# Changes to a minibinder against 2-hydroxychromene-2-carboxylate isomerase

The target was 2-hydroxychromene-2-carboxylate isomerase from Alphaproteobacteria.

Target sequence: MTLRDIEYFYSTHSAFAYLGAKKLAEICEAHDCRLIHRPFALSPVVEAAGGLSFAGRTQAHVDYFFGREIERWAEYRGVPVIAHRPTYHDNALHLSSGMLIAAEQAGLDVDALSFAMLQGHWRDDTDLANPEDLARVAETVGVDAAPLIMTAMTPNVQAVFEENTQEALARGVFGSPTYFVDGDMFYGQDHLELVERAVAQPFAVSSFKNPPVDG

Starting binder: SDEIVDELVDELYEEFKEEFEERKKYIDAKEVFFELYEESADEILEIYKEKKLTIKKLFKLLVKLYQKLVGLQ

The two are predicted to dock like this:
């Protein structure tokens, strides 16, 4: 049996990674796919892709993309979310991302831990930079947090987090979540239908040509 | 209380310091710390379990041990 890999680039704070996580799991179950988790530093990647920082966005942009869209997708997917930007949304990603990297290296249930972190943040307003909060999250999915917390901030694990960020930059990732199927890139949980198609039958090689972008 | 954390930091420091001083002659102090830390990871986890430390105290122990070995060098 040969499992098909989906490379899964995401921030542990990502609303849309959370909103798509159950659908992604359903696709993996239906098609015997393995997720390769690549948590990464979202802000520098968004900025490099020509996106605006949160402070650079208009109120209308924020209200639509980080308000109305979250509400609609939560309703459509049947996934509970809090009605506000998470209280700890600006806290660091290093500990939570490091725990996921360590869990994957240890062969633990990183799929479950990842979902529990995303759910904790967007349903329960959990501080994913707080080791006690992360331990409670890990407990909900039967993962022992202590060894993961011990290794998450080590240079080796943090180097993987940095490598994921550099790979996202090099491969032209726009934001979170981003999925790769055999090198074919799909940005956003609203493209999971196309991700499912790609795991069943790859899309034709890209041949579309665009003029150079000034700038 | 934080007394147990400080006591354990001192014990681990005494355990590490000889090898830390020897290895840091050849490689960076941060690198030596993490080598010794990884070699002692099972021992530190057993202390965590035996002393019934909270996760907060485990994290504080690790930070304080790092600061005592690396930050004062």
């Amino acid at each position: 049996m040969t499992l098909r890999d989906i490379e899964y680039f995401y921030s542990t704070h990502s609303a849309f990674a959370y909103l798509g996580a159950k659908k992604l799991a359903e696709i993996c179950e239906a098609h015997d796919c393995r997720l390769i988790h690549r948590p990464f530093a979202l802000s520098p990647v968004v900025e490099a892709a020509g996106g605006l920082s949160f402070a650079g966005r208009t109120q209308a942009h924020v209200d639509y993309f980080f308000g109305r869209e979250i509400e609609r997708w939560a309703e459509y997917r049947g996934v509970p979310v809090i009605a506000h930007r998470p209280t700890y949304h600006d806290n660091a990603l290093h500990l939570s991302s490091g725990m996921l990297i360590a869990a994957e290296q240890a062969g633990l249930d990183v799929d479950a831990l990842s979902f529990a972190m995303l759910q904790g943040h967007w349903r329960d307003d959990t501080d994913l930079a707080n080791p006690e909060d992360l331990a409670r999250v890990a407990e909900t999915v039967g993962v022992d947090a202590a060894p993961l917390i011990m290794t998450a901030m080590t240079p080796n694990v943090q180097a993987v987090f940095e490598e994921n960020t550099q790979e996202a930059l090099a491969r032209g990732v726009f934001g979170s979540p981003t999925y790769f199927v055999d090198g074919d890139m799909f940005y956003g949980q609203d493209h999971l239908e196309l991700v499912e198609r790609a795991v069943a039958q790859p899309f034709a090689v890209s041949s579309f040509k665009n003029p150079p972008v000034d700038g | 209380s934080d007394e147990i954390v400080d006591e354990l930091v001192d014990e681990l420091y005494e355990e590490f310091k000889e090898e830390f001083e020897e290895r840091k002659k050849y490689i960076d102090a941060k690198e030596v710390f993490f080598e010794l830390y990884e070699e002692s990871a099972d021992e530190i986890l057993e202390i965590y379990k035996e002393k019934k430390l909270t996760i907060k105290k485990l994290f504080k122990l690790l930070v304080k041990l790092y600061q005592k070995l690396v930050g004062l060098q």

Nothing was measured at the bench: the structures and all effects on binding were computed predictions.

1. The first candidate, Phe34→Val, changed a residue in the binder's second helix that rested against the target's Thr154 and Pro155. It was predicted to impair binding severely, so the starting design remained the baseline. No reliable placement emerged, perhaps because valine was too short to replace the ring.

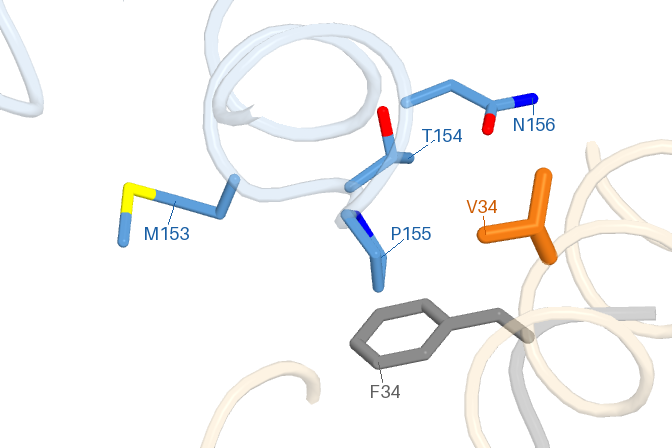
Phe34→Val, with the old side chain gray, the new one orange, and target residues Met153, Thr154, Pro155 and Asn156 blue. Here and below, any dashes link polar atoms that lie close in one sampled model; a bond that most other predictions lack is treated as absent in the text.

2. Phe59→Trp enlarged a ring in the binder's third helix that touched target Pro131 and Ile149. The modelled interface improved, and this became the baseline. Tryptophan kept both contacts and reached target Leu95 and Met153, probably burying more nonpolar surface.

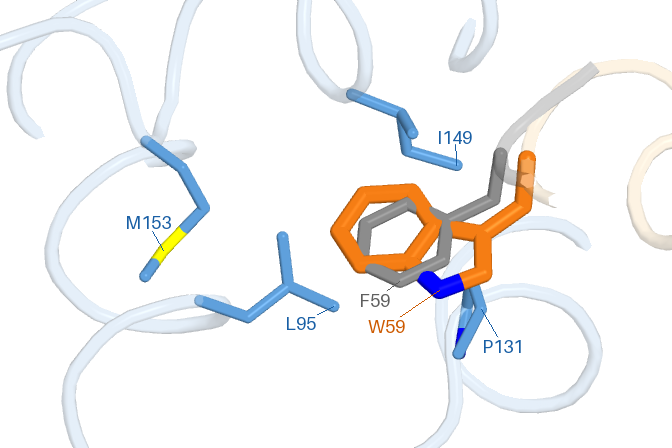
Phe59→Trp beside target Leu95, Pro131, Ile149 and Met153.

3. Ile55→Met altered a third-helix residue nestled among target Pro131, Glu132, Ala135, Ala146 and Ile149. The change was predicted to be harmless but was not adopted. Methionine retained those neighbours and added target Ala145, its flexible chain apparently fitting without real advantage.

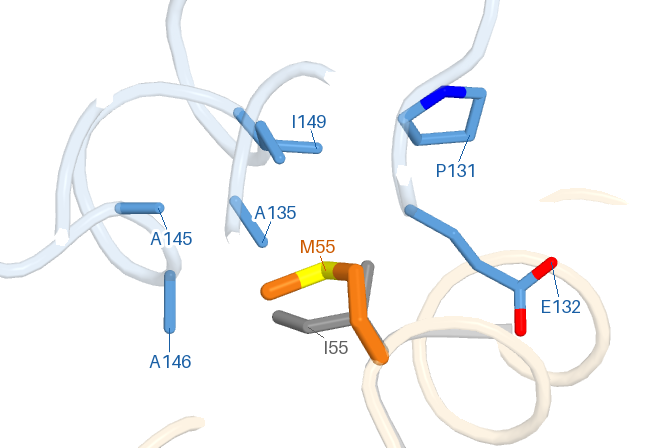
Ile55→Met among target Pro131, Glu132, Ala135, Ala145, Ala146 and Ile149.

4. Next came Phe34→Trp + Tyr37→Ser. The phenylalanine touched target Thr154 and Pro155, while the tyrosine lay against target Met150 and hydrogen-bonded to its backbone. The pair was predicted to diminish binding and was dropped. The binder shifted, with tryptophan only grazing target Met153 and serine making no lasting contact. Either change could have been responsible.

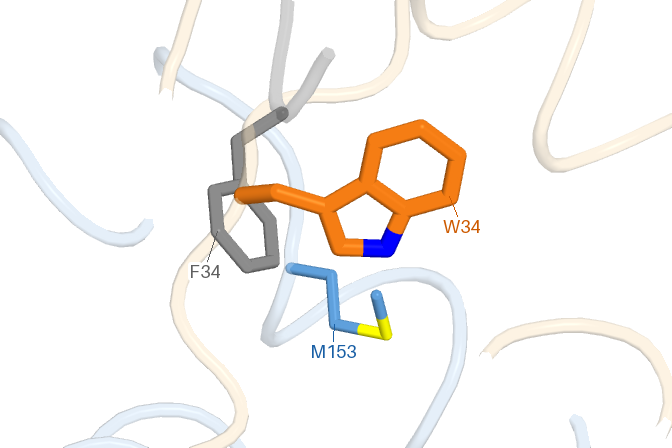
Phe34→Trp near target Met153, with the old binder overlaid on the new pose.

5. Ala41→Met + Leu62→Gln changed a second-helix alanine that brushed target Met150 and a third-helix leucine that pressed against it. Together they were predicted to boost binding, and both entered the baseline. Methionine reached target Pro147, Met150 and Thr151, while glutamine hydrogen-bonded to the Met150 backbone as binder Tyr37 lost that bond. The added packing, the new bond or both may have helped.

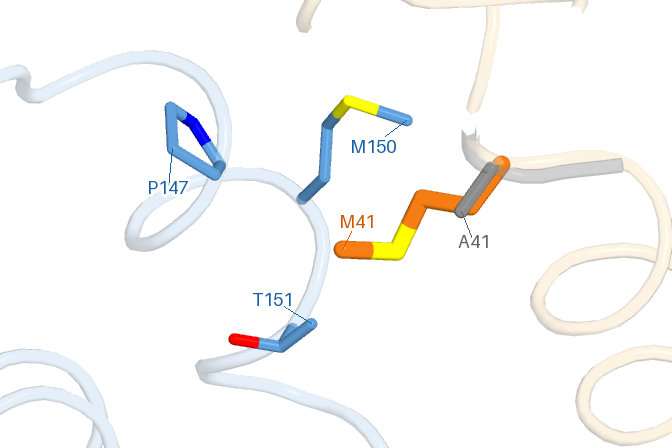
Ala41→Met beside target Pro147, Met150 and Thr151.

6. Phe34→Leu replaced a ring that now spanned target Met153, Thr154 and Pro155. The modelled interface deteriorated sharply, and phenylalanine stayed. Leucine reached only Pro155, suggesting that hydrophobicity alone could not substitute for the ring's broad, flat face.

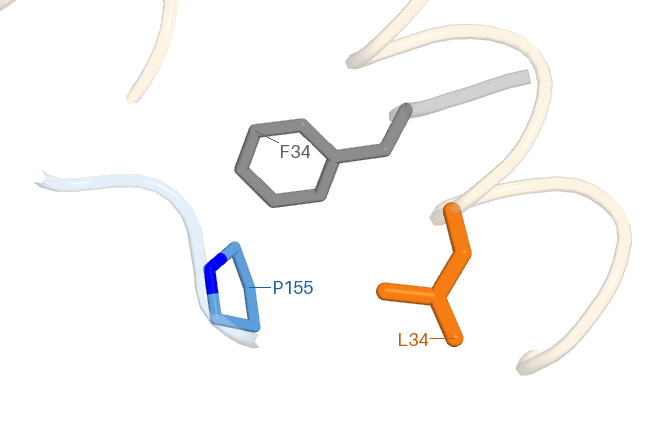
Phe34→Leu near target Pro155, with the old binder overlaid on the new pose.

7. In the binder's third helix, Leu58→Trp changed a residue lying against target Ala146 and Met150. It was predicted to be very harmful and was discarded. The binder could not be placed with confidence, plausibly because the indole was too bulky for that space.

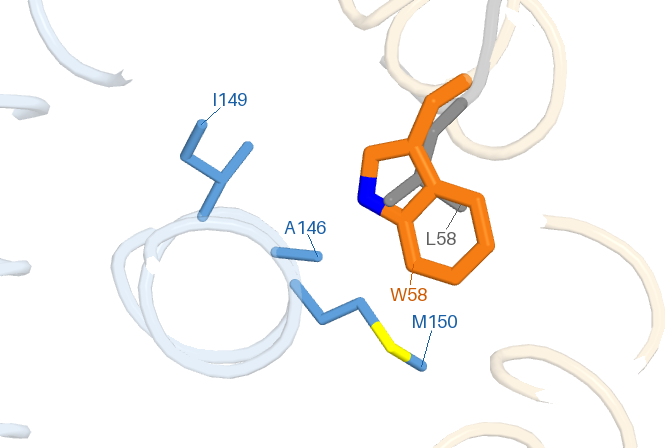
Leu58→Trp beside target Ala146, Ile149 and Met150.

8. Leu45→His put a polar ring where the binder's second helix met target Ala146, Pro147 and Met150. Predicted binding was essentially unchanged, and the baseline kept leucine. Histidine held Pro147 and Met150 but lost Ala146, and binder Met41 lost target Pro147. The compact ring apparently preserved enough packing.

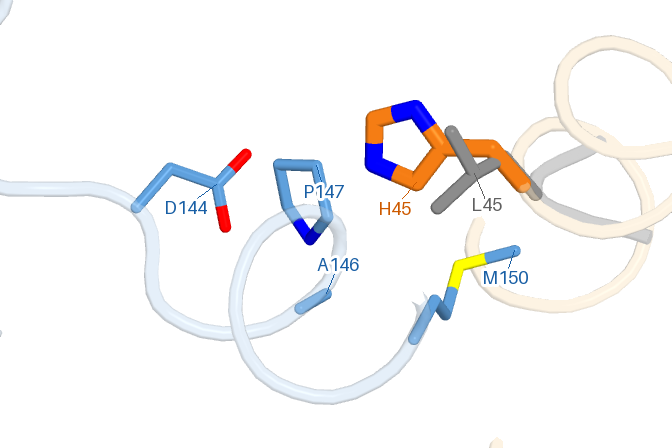
Leu45→His near target Asp144, Ala146, Pro147 and Met150.

9. Ile55→Leu moved a methyl branch within the site formed by target Pro131, Glu132, Ala135, Ala146 and Ile149. This was predicted to diminish binding greatly and was not kept. No dependable bound arrangement was found. Since methionine had been tolerated, leucine's forked end may have been the wrong shape.

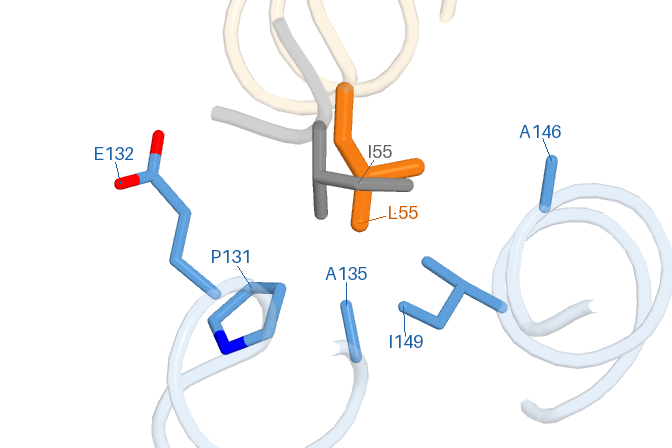
Ile55→Leu among target Pro131, Glu132, Ala135, Ala146 and Ile149.

10. Leu45→Phe replaced the leucine touching target Ala146, Pro147 and Met150. The modelled interface deteriorated badly, so the baseline stood. Phenylalanine kept the same partners as histidine had, but binder Phe34 and Glu38 lost target Thr154, and binder Tyr37 moved from target Met150 to Thr154 and Pro155. The larger ring may have nudged the second helix out of position.

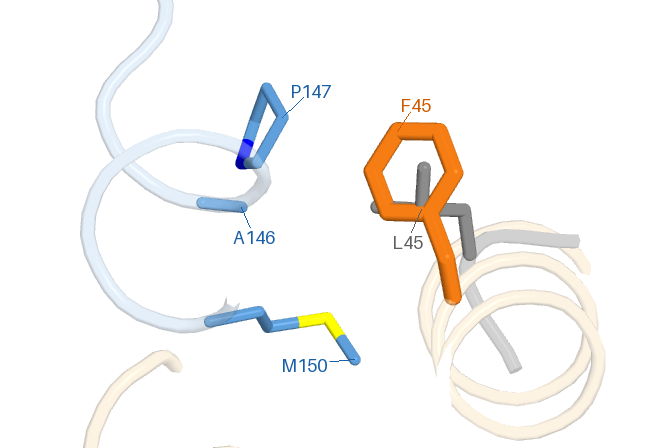
Leu45→Phe beside target Ala146, Pro147 and Met150.

11. Phe34→Asn + Tyr48→Ile exchanged two rings, the first covering target Met153, Thr154 and Pro155, the second touching target Ala146. The candidate was predicted to be strongly harmful and was set aside. It yielded no trustworthy placement. Earlier candidates made the loss of Phe34 a likely cause, though the effect of changing Tyr48 was not isolated.

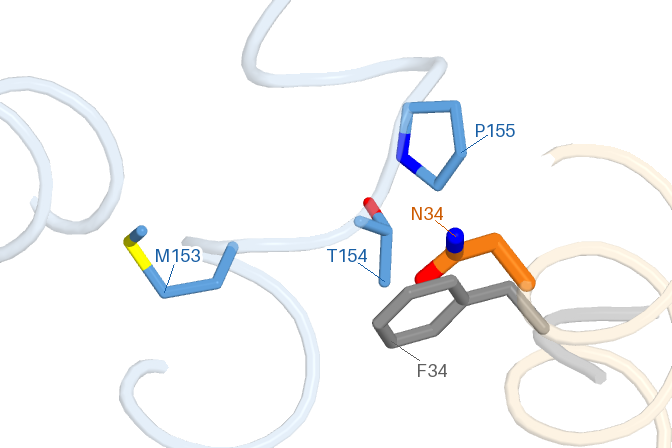
Phe34→Asn beside target Met153, Thr154 and Pro155.

12. Leu58→Ile reshaped the side chain contacting target Ala146 and Met150. It was predicted to impair binding, and leucine was retained. Isoleucine touched only Met150, and binder Met41 lost target Pro147. Branching nearer the backbone probably filled this space less well.

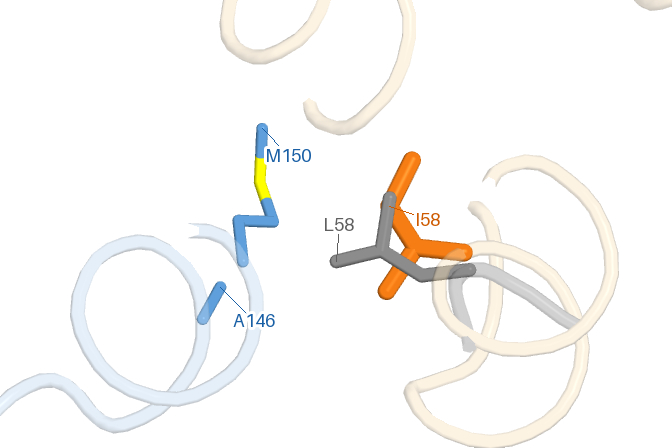
Leu58→Ile beside target Ala146 and Met150.

13. With Leu45→Tyr, a phenol replaced the leucine against target Ala146, Pro147 and Met150. The change was predicted to impair binding markedly and was dropped. Tyrosine kept Pro147 and Met150, but binder Phe34 and Glu38 again lost target Thr154, and binder Tyr37 left Met150. The resemblance to phenylalanine pointed to ring size rather than the hydroxyl.

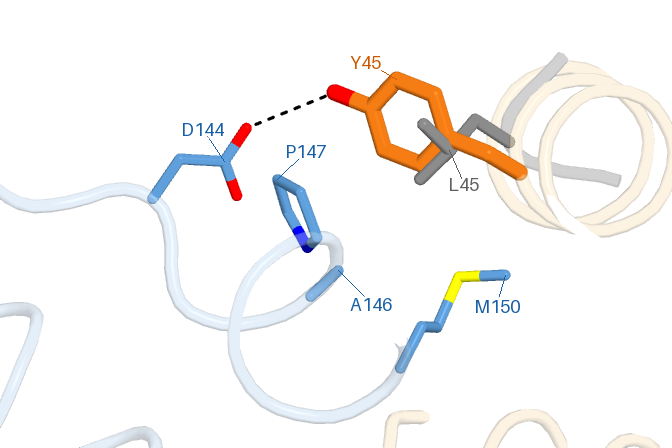
Leu45→Tyr near target Asp144, Ala146, Pro147 and Met150.

14. Leu45→Ile substituted an isomer for that same leucine on target Ala146, Pro147 and Met150. The modelled interface deteriorated, leaving the baseline in place. Only the Met150 contact survived. Because histidine had given up Ala146 harmlessly, the further loss of Pro147 seemed the likelier cost.

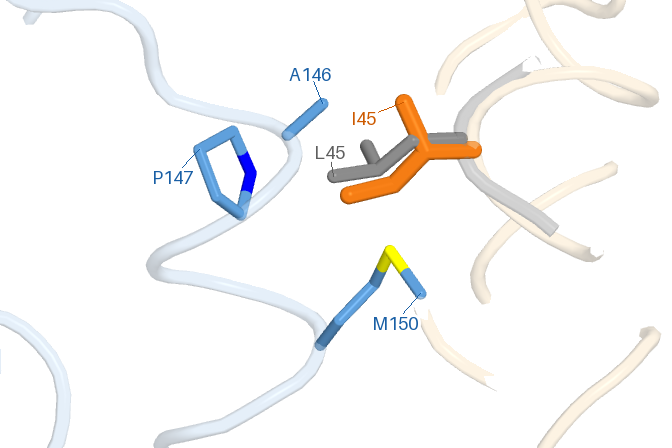
Leu45→Ile beside target Ala146, Pro147 and Met150.

15. Glu38→Met removed a charge from the binder's second helix, where glutamate touched target Thr154. This was predicted to be helpful and joined the baseline. Methionine contacted both target Thr151 and Thr154. It could presumably cover their methyl groups without the cost of partly burying a carboxylate.

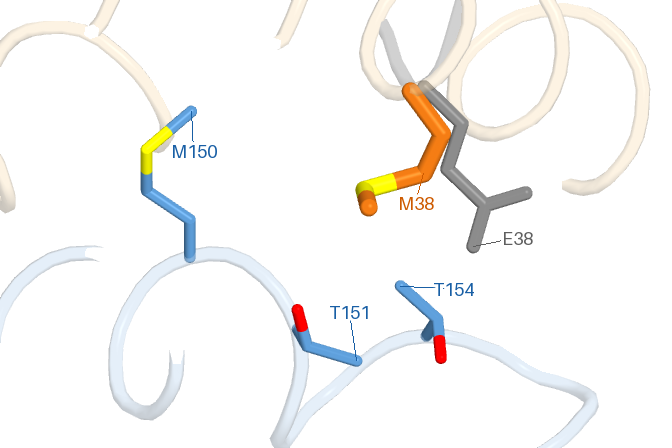
Glu38→Met near target Met150, Thr151 and Thr154.

16. Met38→Asn + Ile55→Val changed the methionine on target Thr151 and Thr154 and the isoleucine among target Pro131, Glu132, Ala135, Ala146 and Ile149. The pair was predicted to diminish binding steeply and was rejected. Asparagine merely skimmed Thr154, and valine kept only Pro131 and Ala135. Binder Phe34 and Met41 also lost target Met153 and Pro147, respectively. Shorter side chains probably loosened the packing, but their separate effects were unresolved.

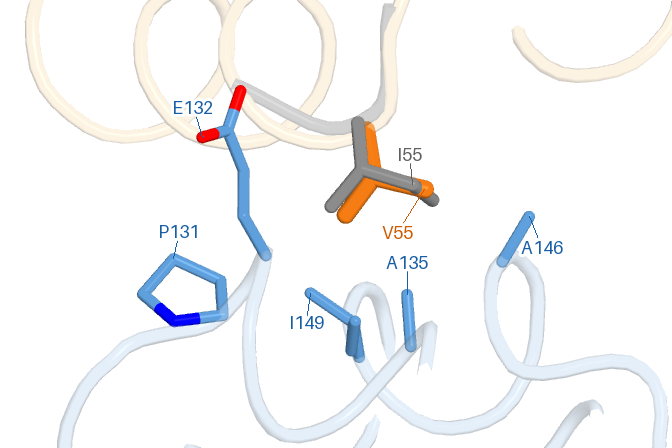
Ile55→Val among target Pro131, Glu132, Ala135, Ala146 and Ile149.

The best design carried Glu38→Met + Ala41→Met + Phe59→Trp + Leu62→Gln. Its interface was modelled with confidence, and the changes were predicted to improve binding greatly over the start.

Final binder: SDEIVDELVDELYEEFKEEFEERKKYIDAKEVFFELYMESMDEILEIYKEKKLTIKKLWKLQVKLYQKLVGLQ

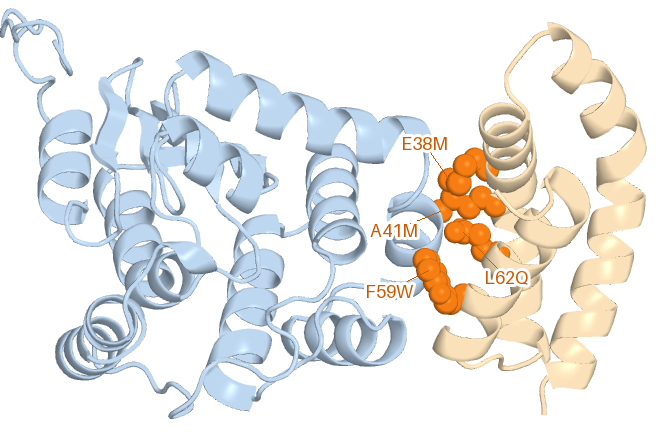
The final complex, with the target pale blue, the binder pale orange, and side chains that differ from the start as orange spheres.

The predictions favored a largely nonpolar, two-helix face around target Met150, which binder Tyr37, Met41, Ile44, Leu45 and Leu58 all touched. On the binder, they favored phenylalanine at 34 over target Met153 to Pro155, tryptophan at 59 reaching target Leu95 and Met153, and methionine at 38 across target Thr151 and Thr154. Binder Met41 and Gln62 were favored as a pair, supplying extended packing and a hydrogen bond to the target backbone.

Shape mattered alongside hydrophobicity. Binder position 55 suited isoleucine or methionine, 58 suited leucine, and 45 suited leucine or histidine. The predictions argued against smaller side chains at 34, leucine at 55, isoleucine at 45 or 58, phenylalanine or tyrosine at 45, and tryptophan at 58.